# An antibody Fv at the surface of yippee-like 5

The starting design was an antibody Fv modelled against protein yippee-like 5 from Macaca fascicularis. All structures and outcomes here are computed predictions, plausible but untested by experiment.

Target: MGRIFLDHIGGTRLFSCANCDAILTNRSELISTRFTGATGRAFLFNKVVNLQYSEVQDRVMLTGRHMVRDVSCKNCNSKLGWIYEFATEDSQRYKEGRVILERALVRESEGFEEHVPSDNS

Starting design: VH: EVQLVQSGAEVKKPGASVKVSCKASGYTFTLHAMHWVRQAPGQGLEWIGGISPKYDYKFYRRKFQGRVTMTADTSTSTVYMELSSLRSEDTAVYYCARLLGEGIFALDYWGQGTLVTVSS VL: DVQVTQSPSSLSASVGDRVTITCRSSQSNDFLDDEDDLSWYLHKPGKAPQLLIYEASKRASGVPDRFSGSGSGTDFTLTISSLQPEDFATYYCQQEFDNEYTFGQGTKVEIK

In silico complex, binder last:
Amino acid sequence: MGRIFLDHIGGTRLFSCANCDAILTNRSELISTRFTGATGRAFLFNKVVNLQYSEVQDRVMLTGRHMVRDVSCKNCNSKLGWIYEFATEDSQRYKEGRVILERALVRESEGFEEHVPSDNS
Amino acid sequence: EVQLVQSGAEVKKPGASVKVSCKASGYTFTLHAMHWVRQAPGQGLEWIGGISPKYDYKFYRRKFQGRVTMTADTSTSTVYMELSSLRSEDTAVYYCARLLGEGIFALDYWGQGTLVTVSS
Amino acid sequence: DVQVTQSPSSLSASVGDRVTITCRSSQSNDFLDDEDDLSWYLHKPGKAPQLLIYEASKRASGVPDRFSGSGSGTDFTLTISSLQPEDFATYYCQQEFDNEYTFGQGTKVEIK
Repeated sequence: MGRIFLDHIGGTRLFSCANCDAILTNRSELISTRFTGATGRAFLFNKVVNLQYSEVQDRVMLTGRHMVRDVSCKNCNSKLGWIYEFATEDSQRYKEGRVILERALVRESEGFEEHVPSDNS
Repeated sequence: EVQLVQSGAEVKKPGASVKVSCKASGYTFTLHAMHWVRQAPGQGLEWIGGISPKYDYKFYRRKFQGRVTMTADTSTSTVYMELSSLRSEDTAVYYCARLLGEGIFALDYWGQGTLVTVSS
Repeated sequence: DVQVTQSPSSLSASVGDRVTITCRSSQSNDFLDDEDDLSWYLHKPGKAPQLLIYEASKRASGVPDRFSGSGSGTDFTLTISSLQPEDFATYYCQQEFDNEYTFGQGTKVEIK
């Protein structure tokens, strides 16, 4: 169909797919670490790239009913978490359009930043 | 109303295996991970690992990697923990405990405990 | 590996006393949330452990107001404001870090 083009998000303190290392997001997009997925701790991010999405699903959570899509790595199809499409409770609507990545399914790395050693070796 | 009911006490010889069950009721089994924690005589609580039943996702403390296997049967709402190559220091009370979830990493309901005694 | 150390290892107190137990973690959780995943449990002989405090300072359902938790980073405190006879127990703190659950060694509270 089309070629797979991996998007660029930039920044330091990157998160990548634990299976294939495709870059997904960075720490500046991290909103909260107080989420739980199938594998344990999960992180809520404002913006994540290189995802593919399932069909919309109803999901009943302790915080109420949500509509979500499972998200997986665009490059390797490994499951990574979900995106919130809709929350029924007003107090939960801040999640809409935001992505959960499960901590165990991503790898954190320190990308490049300005403190790279300055010597000429 | 949440209840975790474990299988009964076991006596084993060194080198054997033990399989402890934990039957859950009073909540949606697949929405909560189940953890295992033990207490050897005179010792504190020691975390062993856990399992997420919905995805059959397992995570073990490194010390137990290779000796412990956890499984879940969603049709019976039961989690199993099998510990192999038993040694005398594995003598302990073994607890299953439910992860509260929704971003809370605390164990809110516990089984009654299963005493496993390993002796020659 | 995260190390979690409680102090003291045991204490004796009278009914009505204020009791303070501390818990120190070898690592700090550097994520955006300031609330840490430090929990406190009560454990009596022959019974299952009971969750008292989660996220450092939040009381679990049904836990009396005399139990309170505080702290952040690496240092945490459980306080029992007025010790009752049923509070004789061993208390454990517990932290989650990268899907590893670590308990402190426990603090035995004896009531005189």

Numbering is sequential along each chain and follows no antibody scheme. Binder residues are marked VH or VL, and all others belong to the target.

The Fv sat around the target loop from Thr33 to Arg41. CDR-H2 lay against Ala38 and Thr39, while CDR-H3 reached Thr36, Arg41 and, in another loop, Leu62. Acidic VL side chains formed salt bridges with Arg34, Arg41 and the helical residue Arg103.

## The CDRs around the target loop

Next to the starting design, the VH E102G/VL D33L variant was predicted to bind the target better. In CDR-H3, VH Glu102 had rested on Leu62 and hydrogen bonded to its backbone. In CDR-L1, VL Asp33 had made a hydrogen bond to Ser32 and a salt bridge with Arg34. Both replacements only grazed the target, and VL Asp36 now paired with Arg34.

These contacts did not readily explain the gain, and neither substitution could be credited alone. Both were carried forward.

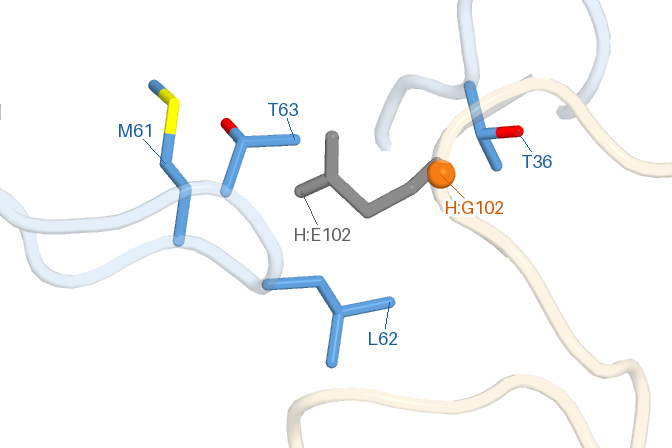
VH E102G is shown with the old side chain in gray, the new residue in orange, and target Thr36, Met61, Leu62 and Thr63 in blue. In every panel, a dashed line is a polar contact in that particular model; the text follows the consensus of the predictions, so the two can differ.

Predicted binding after VH Y55W was unchanged from the best design so far. In CDR-H2, VH Tyr55 had lain against Ala38, and the larger tryptophan also reached target Thr39, Lys79, Glu102 and Leu105. Elsewhere, VL Asp36 lost its salt bridge. Covering more surface brought no net benefit, and tyrosine stayed.

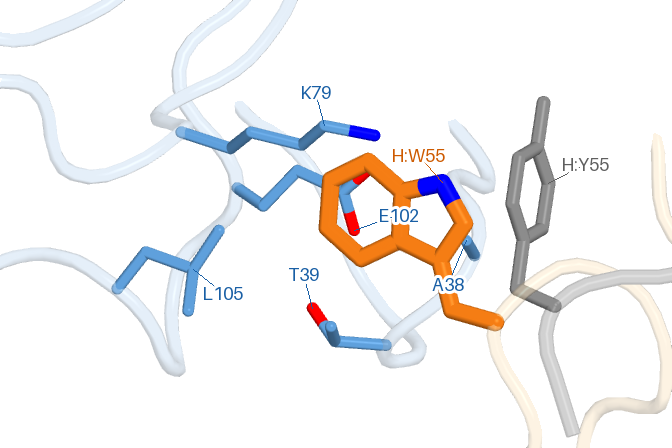
VH Y55W is shown with target Ala38, Thr39, Lys79, Glu102 and Leu105.

When VH G103L/VL L33S was set against the best design so far, the predicted advantage lay heavily with the existing design. The backbone of VH Gly103 in CDR-H3 had hydrogen bonded to Thr36, whereas VL Leu33 had only brushed Leu30, Ile31 and Ser32. The variant could not be placed reliably on the target, so there were no new contacts to interpret. The pair was dropped.

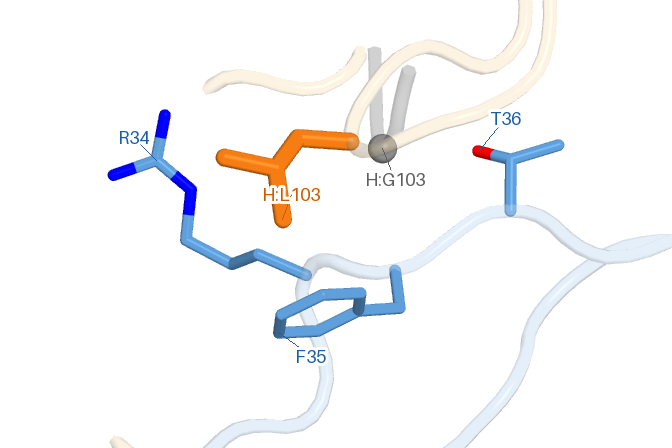
VH G103L is shown with target Arg34, Phe35 and Thr36.

The predicted effect of VH A33F on binding, judged against the best design so far, was an improvement. VH Ala33 in CDR-H1 had made no lasting contact, but phenylalanine lay against Thr36, Thr39 and Gly40. Small residues leave a loop's backbone accessible, and the flat ring probably covered a surface that a methyl group could not reach. The substitution was kept.

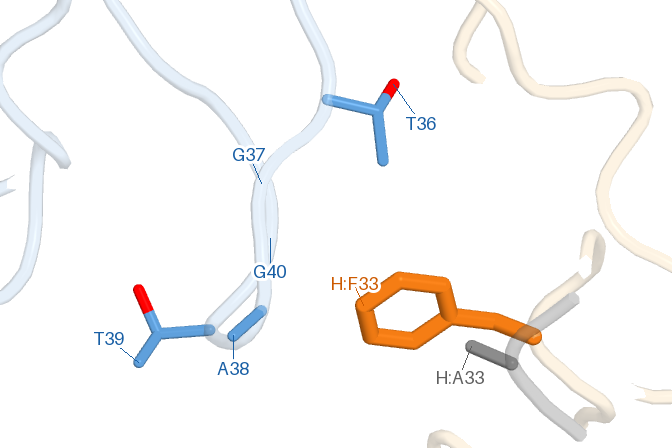
VH A33F is shown beside the target loop from Thr36 to Gly40.

The VH H32S/VH F105W variant showed far poorer predicted binding than the best design so far. VH His32 in CDR-H1 had leaned on Leu62, a contact that serine gave up. VH Phe105 in CDR-H3 had packed against Arg41, and tryptophan added Phe35, Thr36 and Gly40. The cost may have come from uncovering Leu62, from crowding the loop with a larger ring, or from both. Neither substitution was kept.

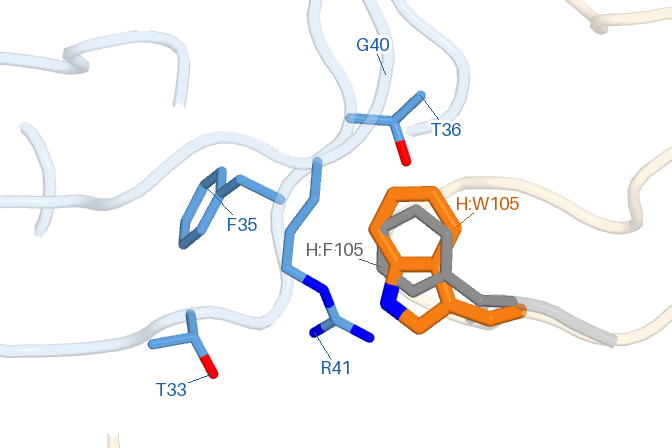
VH F105W is shown with target Thr33, Phe35, Thr36, Gly40 and Arg41.

VH F33Y/VL D98S made predicted binding weaker than that of the best design so far. Tyrosine still packed against Thr36, but exchanged the packing on Thr39 and Gly40 for hydrogen bonds to the backbone of Gly37, Ala38 and Gly40. In CDR-L3, serine lost the salt bridge from VL Asp98 to Arg103, although VL Glu96 picked up that arginine.

A hydroxyl must shed water to enter an interface, so its new hydrogen bonds need not yield a net gain. Either substitution could have caused the decline, and both were discarded.

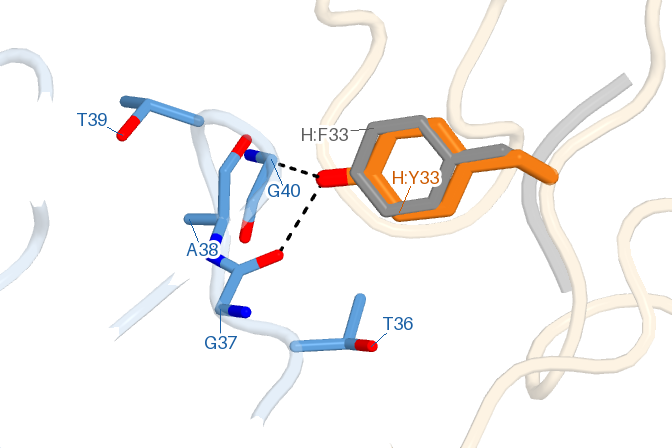
VH F33Y is shown beside target residues Thr36 to Gly40.

## VL beside Arg34 and Arg27

Next to the best design so far, the VL E55Q variant was predicted to bind about equally well. VL Glu55 in CDR-L2 had both packed against Arg34 and paired with its charge, and neutral glutamine kept only the packing. The bridge from VL Asp36 also disappeared, while CDR-L1 gained backbone hydrogen bonds to Arg13 and Arg27. These may have compensated, or the bridges may have been worth little. Glutamate stayed.

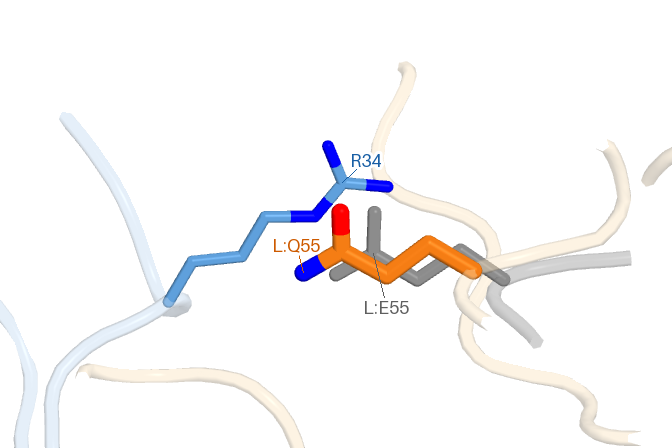
VL E55Q is shown with target Arg34.

After VL F31N, computed binding appeared unchanged. VL Phe31 in CDR-L1 had packed against Arg13 and made a backbone hydrogen bond to Arg27. Asparagine lost the packing but preserved the bond, which needs no ring, and neighbouring VL Leu32 gained contacts with Arg27 and Leu30. The best design so far stood.

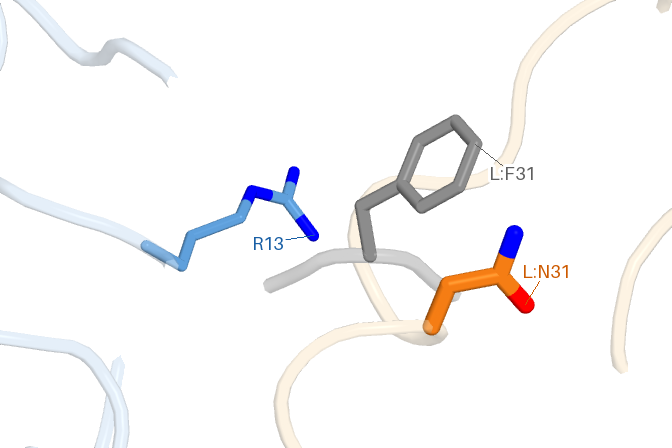
VL F31N is shown with target Arg13.

VL L32I/VL D34T against the best design so far was a tie in predicted binding. VL Leu32 had only skimmed Arg27 and Thr33, whereas isoleucine settled against Phe15, Arg27 and Glu108, with a backbone hydrogen bond to the last. Threonine gave up the hydrogen bond to Thr33 and the salt bridge with Arg41 that VL Asp34 had made. Gains and losses within CDR-L1 may have cancelled, and the pair was not adopted.

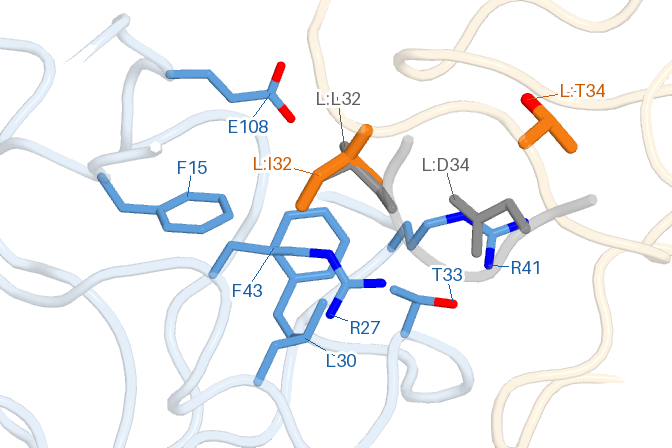
VL L32I/VL D34T is shown with target residues including Phe15, Arg27, Thr33, Arg41 and Glu108.

## The stretch from Thr36 to Arg41

The modelled effect of VH G103L alone, judged against the best design so far, was a large reduction in binding. Leucine packed against Arg34 and Phe35, but the backbone hydrogen bond from this position to Thr36 was lost, and VH Gly102 bonded to Thr36 instead.

Glycine permits a close approach and backbone angles that other residues resist, so leucine probably disturbed the fit of CDR-H3. It was rejected, and it may also have accounted for the earlier result with VH G103L/VL L33S.

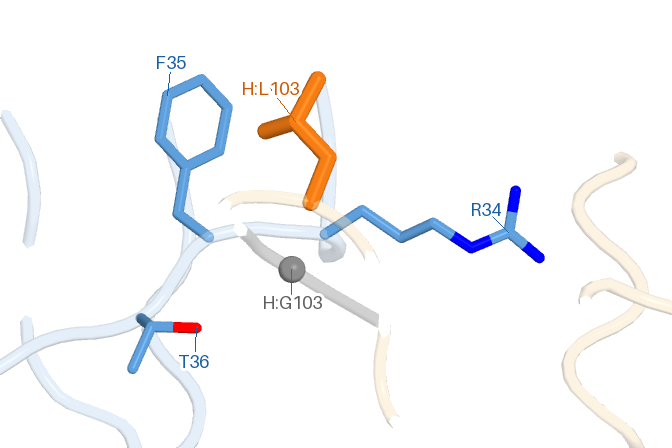
The single substitution VH G103L is shown with target Arg34, Phe35 and Thr36.

The VL D37Y/VL N99T variant showed far poorer predicted binding than the best design so far. VL Asp37 in CDR-L1 had formed a salt bridge with Arg41, and VL Asn99 in CDR-L3 had hydrogen bonded to the Thr39 backbone. No dependable arrangement of the complex emerged for the variant. Replacing a charge with a bulky ring, or an amide with a shorter, branched side chain, could each have been disruptive. Both were dropped.

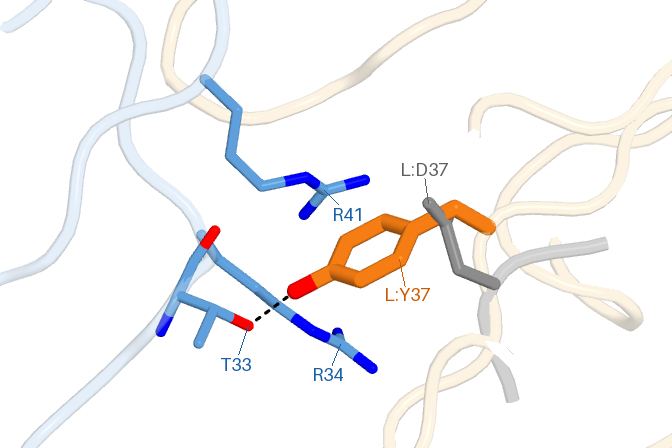
VL D37Y is shown with target Thr33, Arg34 and Arg41.

VH S52N made predicted binding slightly stronger. VH Ser52 in CDR-H2 had hydrogen bonded to the Ala38 backbone in the starting design, but in the best design so far it hardly reached that residue. Asparagine made the bond, probably because its longer side chain spanned the gap. It was carried forward.

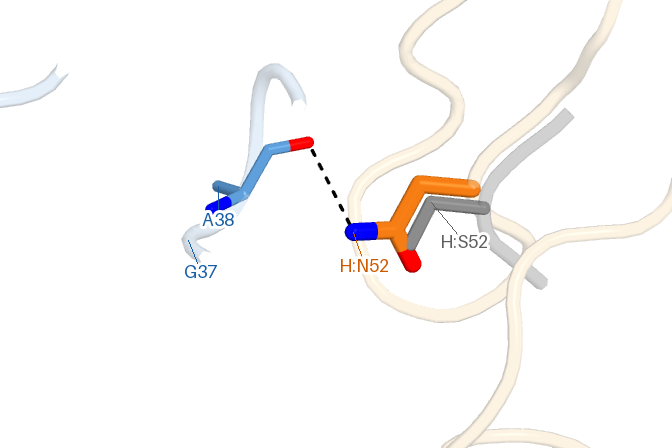
VH S52N is shown with target Gly37 and Ala38.

Next to the best design so far, the VL N99Q variant was expected to bind about equally well. Glutamine kept asparagine's hydrogen bond to the Thr39 backbone, suggesting that either amide could serve. The salt bridge from VL Asp37 to Arg41 was lost, while VL Phe31 gained contacts elsewhere. Asparagine was retained.

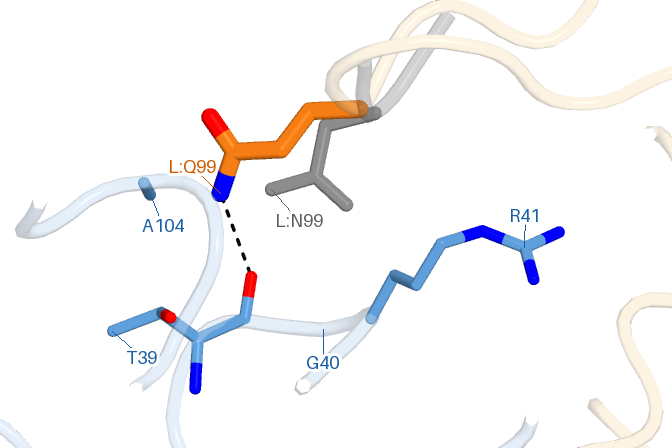
VL N99Q is shown with target Thr39, Gly40, Arg41 and Ala104.

Predicted binding after VH Y57N seemed unchanged. VH Tyr57 in CDR-H2 had rested on Thr39, and asparagine made only glancing contact with Ala38 and Thr39. VH Phe59 now packed against Thr39, perhaps standing in for the missing ring. The best design so far kept its tyrosine.

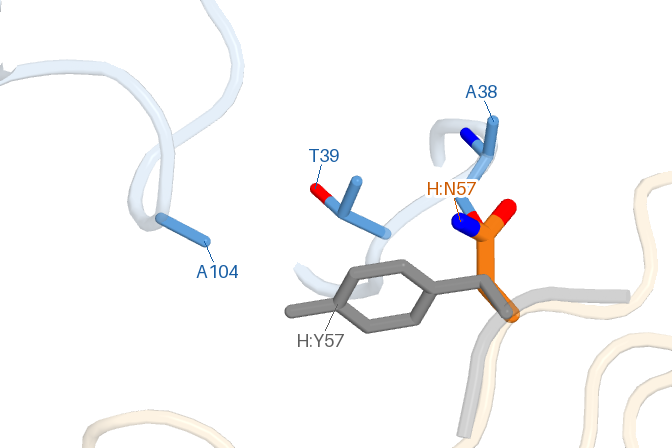
VH Y57N is shown with target Ala38, Thr39 and Ala104.

## CDR-L1 and CDR-H1 on the target loop

Comparing VL D36Q with the best design so far gave a tie in computed binding. The salt bridge from VL Asp36 to Arg34 gave way to a hydrogen bond between glutamine's backbone and the same arginine. A charge at this position therefore seemed dispensable, but the substitution offered no gain and was not kept.

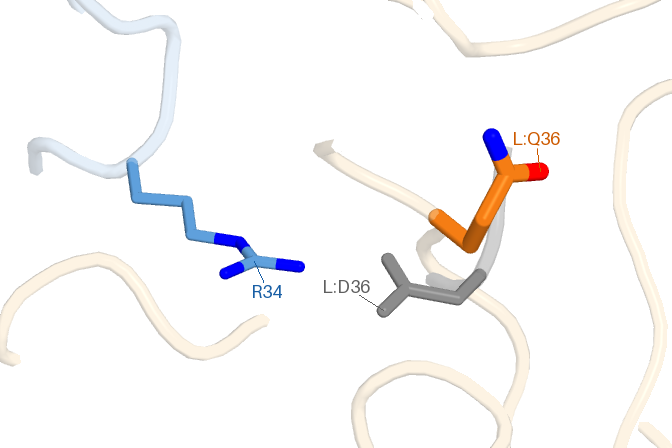
VL D36Q is shown with target Arg34.

The predicted effect of VH F33T on binding, judged against the best design so far, was a reduction. Where phenylalanine had covered Thr36, Thr39 and Gly40, threonine made no stable contact. Like the original alanine, it was probably too short to reach the loop, and phenylalanine stayed.

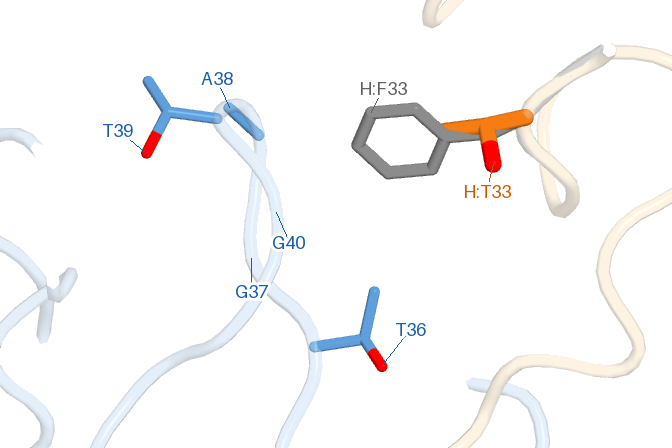
VH F33T is shown beside target residues Thr36 to Gly40.

## The interface as a whole

The best design overall carried VH A33F/VH S52N/VH E102G/VL D33L. It was predicted to bind far better than the starting design, with a confidently modelled interface.

Final design: VH: EVQLVQSGAEVKKPGASVKVSCKASGYTFTLHFMHWVRQAPGQGLEWIGGINPKYDYKFYRRKFQGRVTMTADTSTSTVYMELSSLRSEDTAVYYCARLLGGGIFALDYWGQGTLVTVSS VL: DVQVTQSPSSLSASVGDRVTITCRSSQSNDFLLDEDDLSWYLHKPGKAPQLLIYEASKRASGVPDRFSGSGSGTDFTLTISSLQPEDFATYYCQQEFDNEYTFGQGTKVEIK

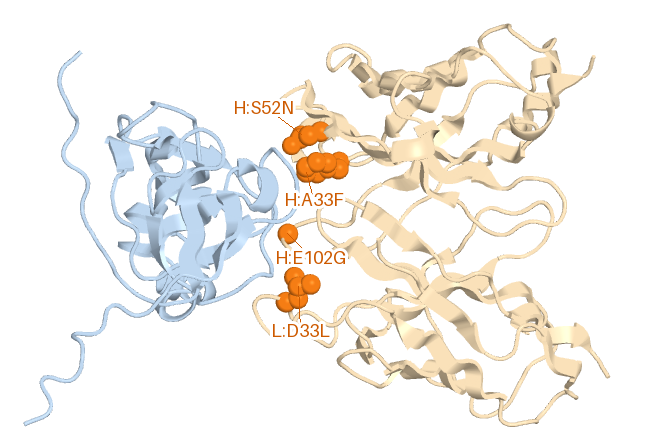
The whole final complex is shown with the target in pale blue, the binder in pale orange and the side chains that differ from the start as orange spheres.

The predictions favored a close fit to the target loop from Thr36 to Arg41. The clearest preferences were phenylalanine at VH 33, lying across the loop, and glycine at VH 103, with its backbone bonded to Thr36. Asparagine at VH 52 added a little, and either amide at VL 99 could engage the Thr39 backbone. VH Gly102 and VL Leu33 were favored as a pair.

Around this core, acidic VL residues met Arg34, Arg41 and Arg103, although the charge at VL 36 or VL 55 could be removed without predicted cost. VH 55, VH 57 and VL 31 also tolerated the substitutions tried.

The predictions argued against a small side chain at VH 33 and a bulky one at VH 103. They also favored keeping VH His32 with VH Phe105, VH Phe33 with VL Asp98, and VL Asp37 with VL Asn99, though the losses there came from paired substitutions. Extra contacts alone were a poor guide, since larger side chains often touched more of the target without improving predicted binding.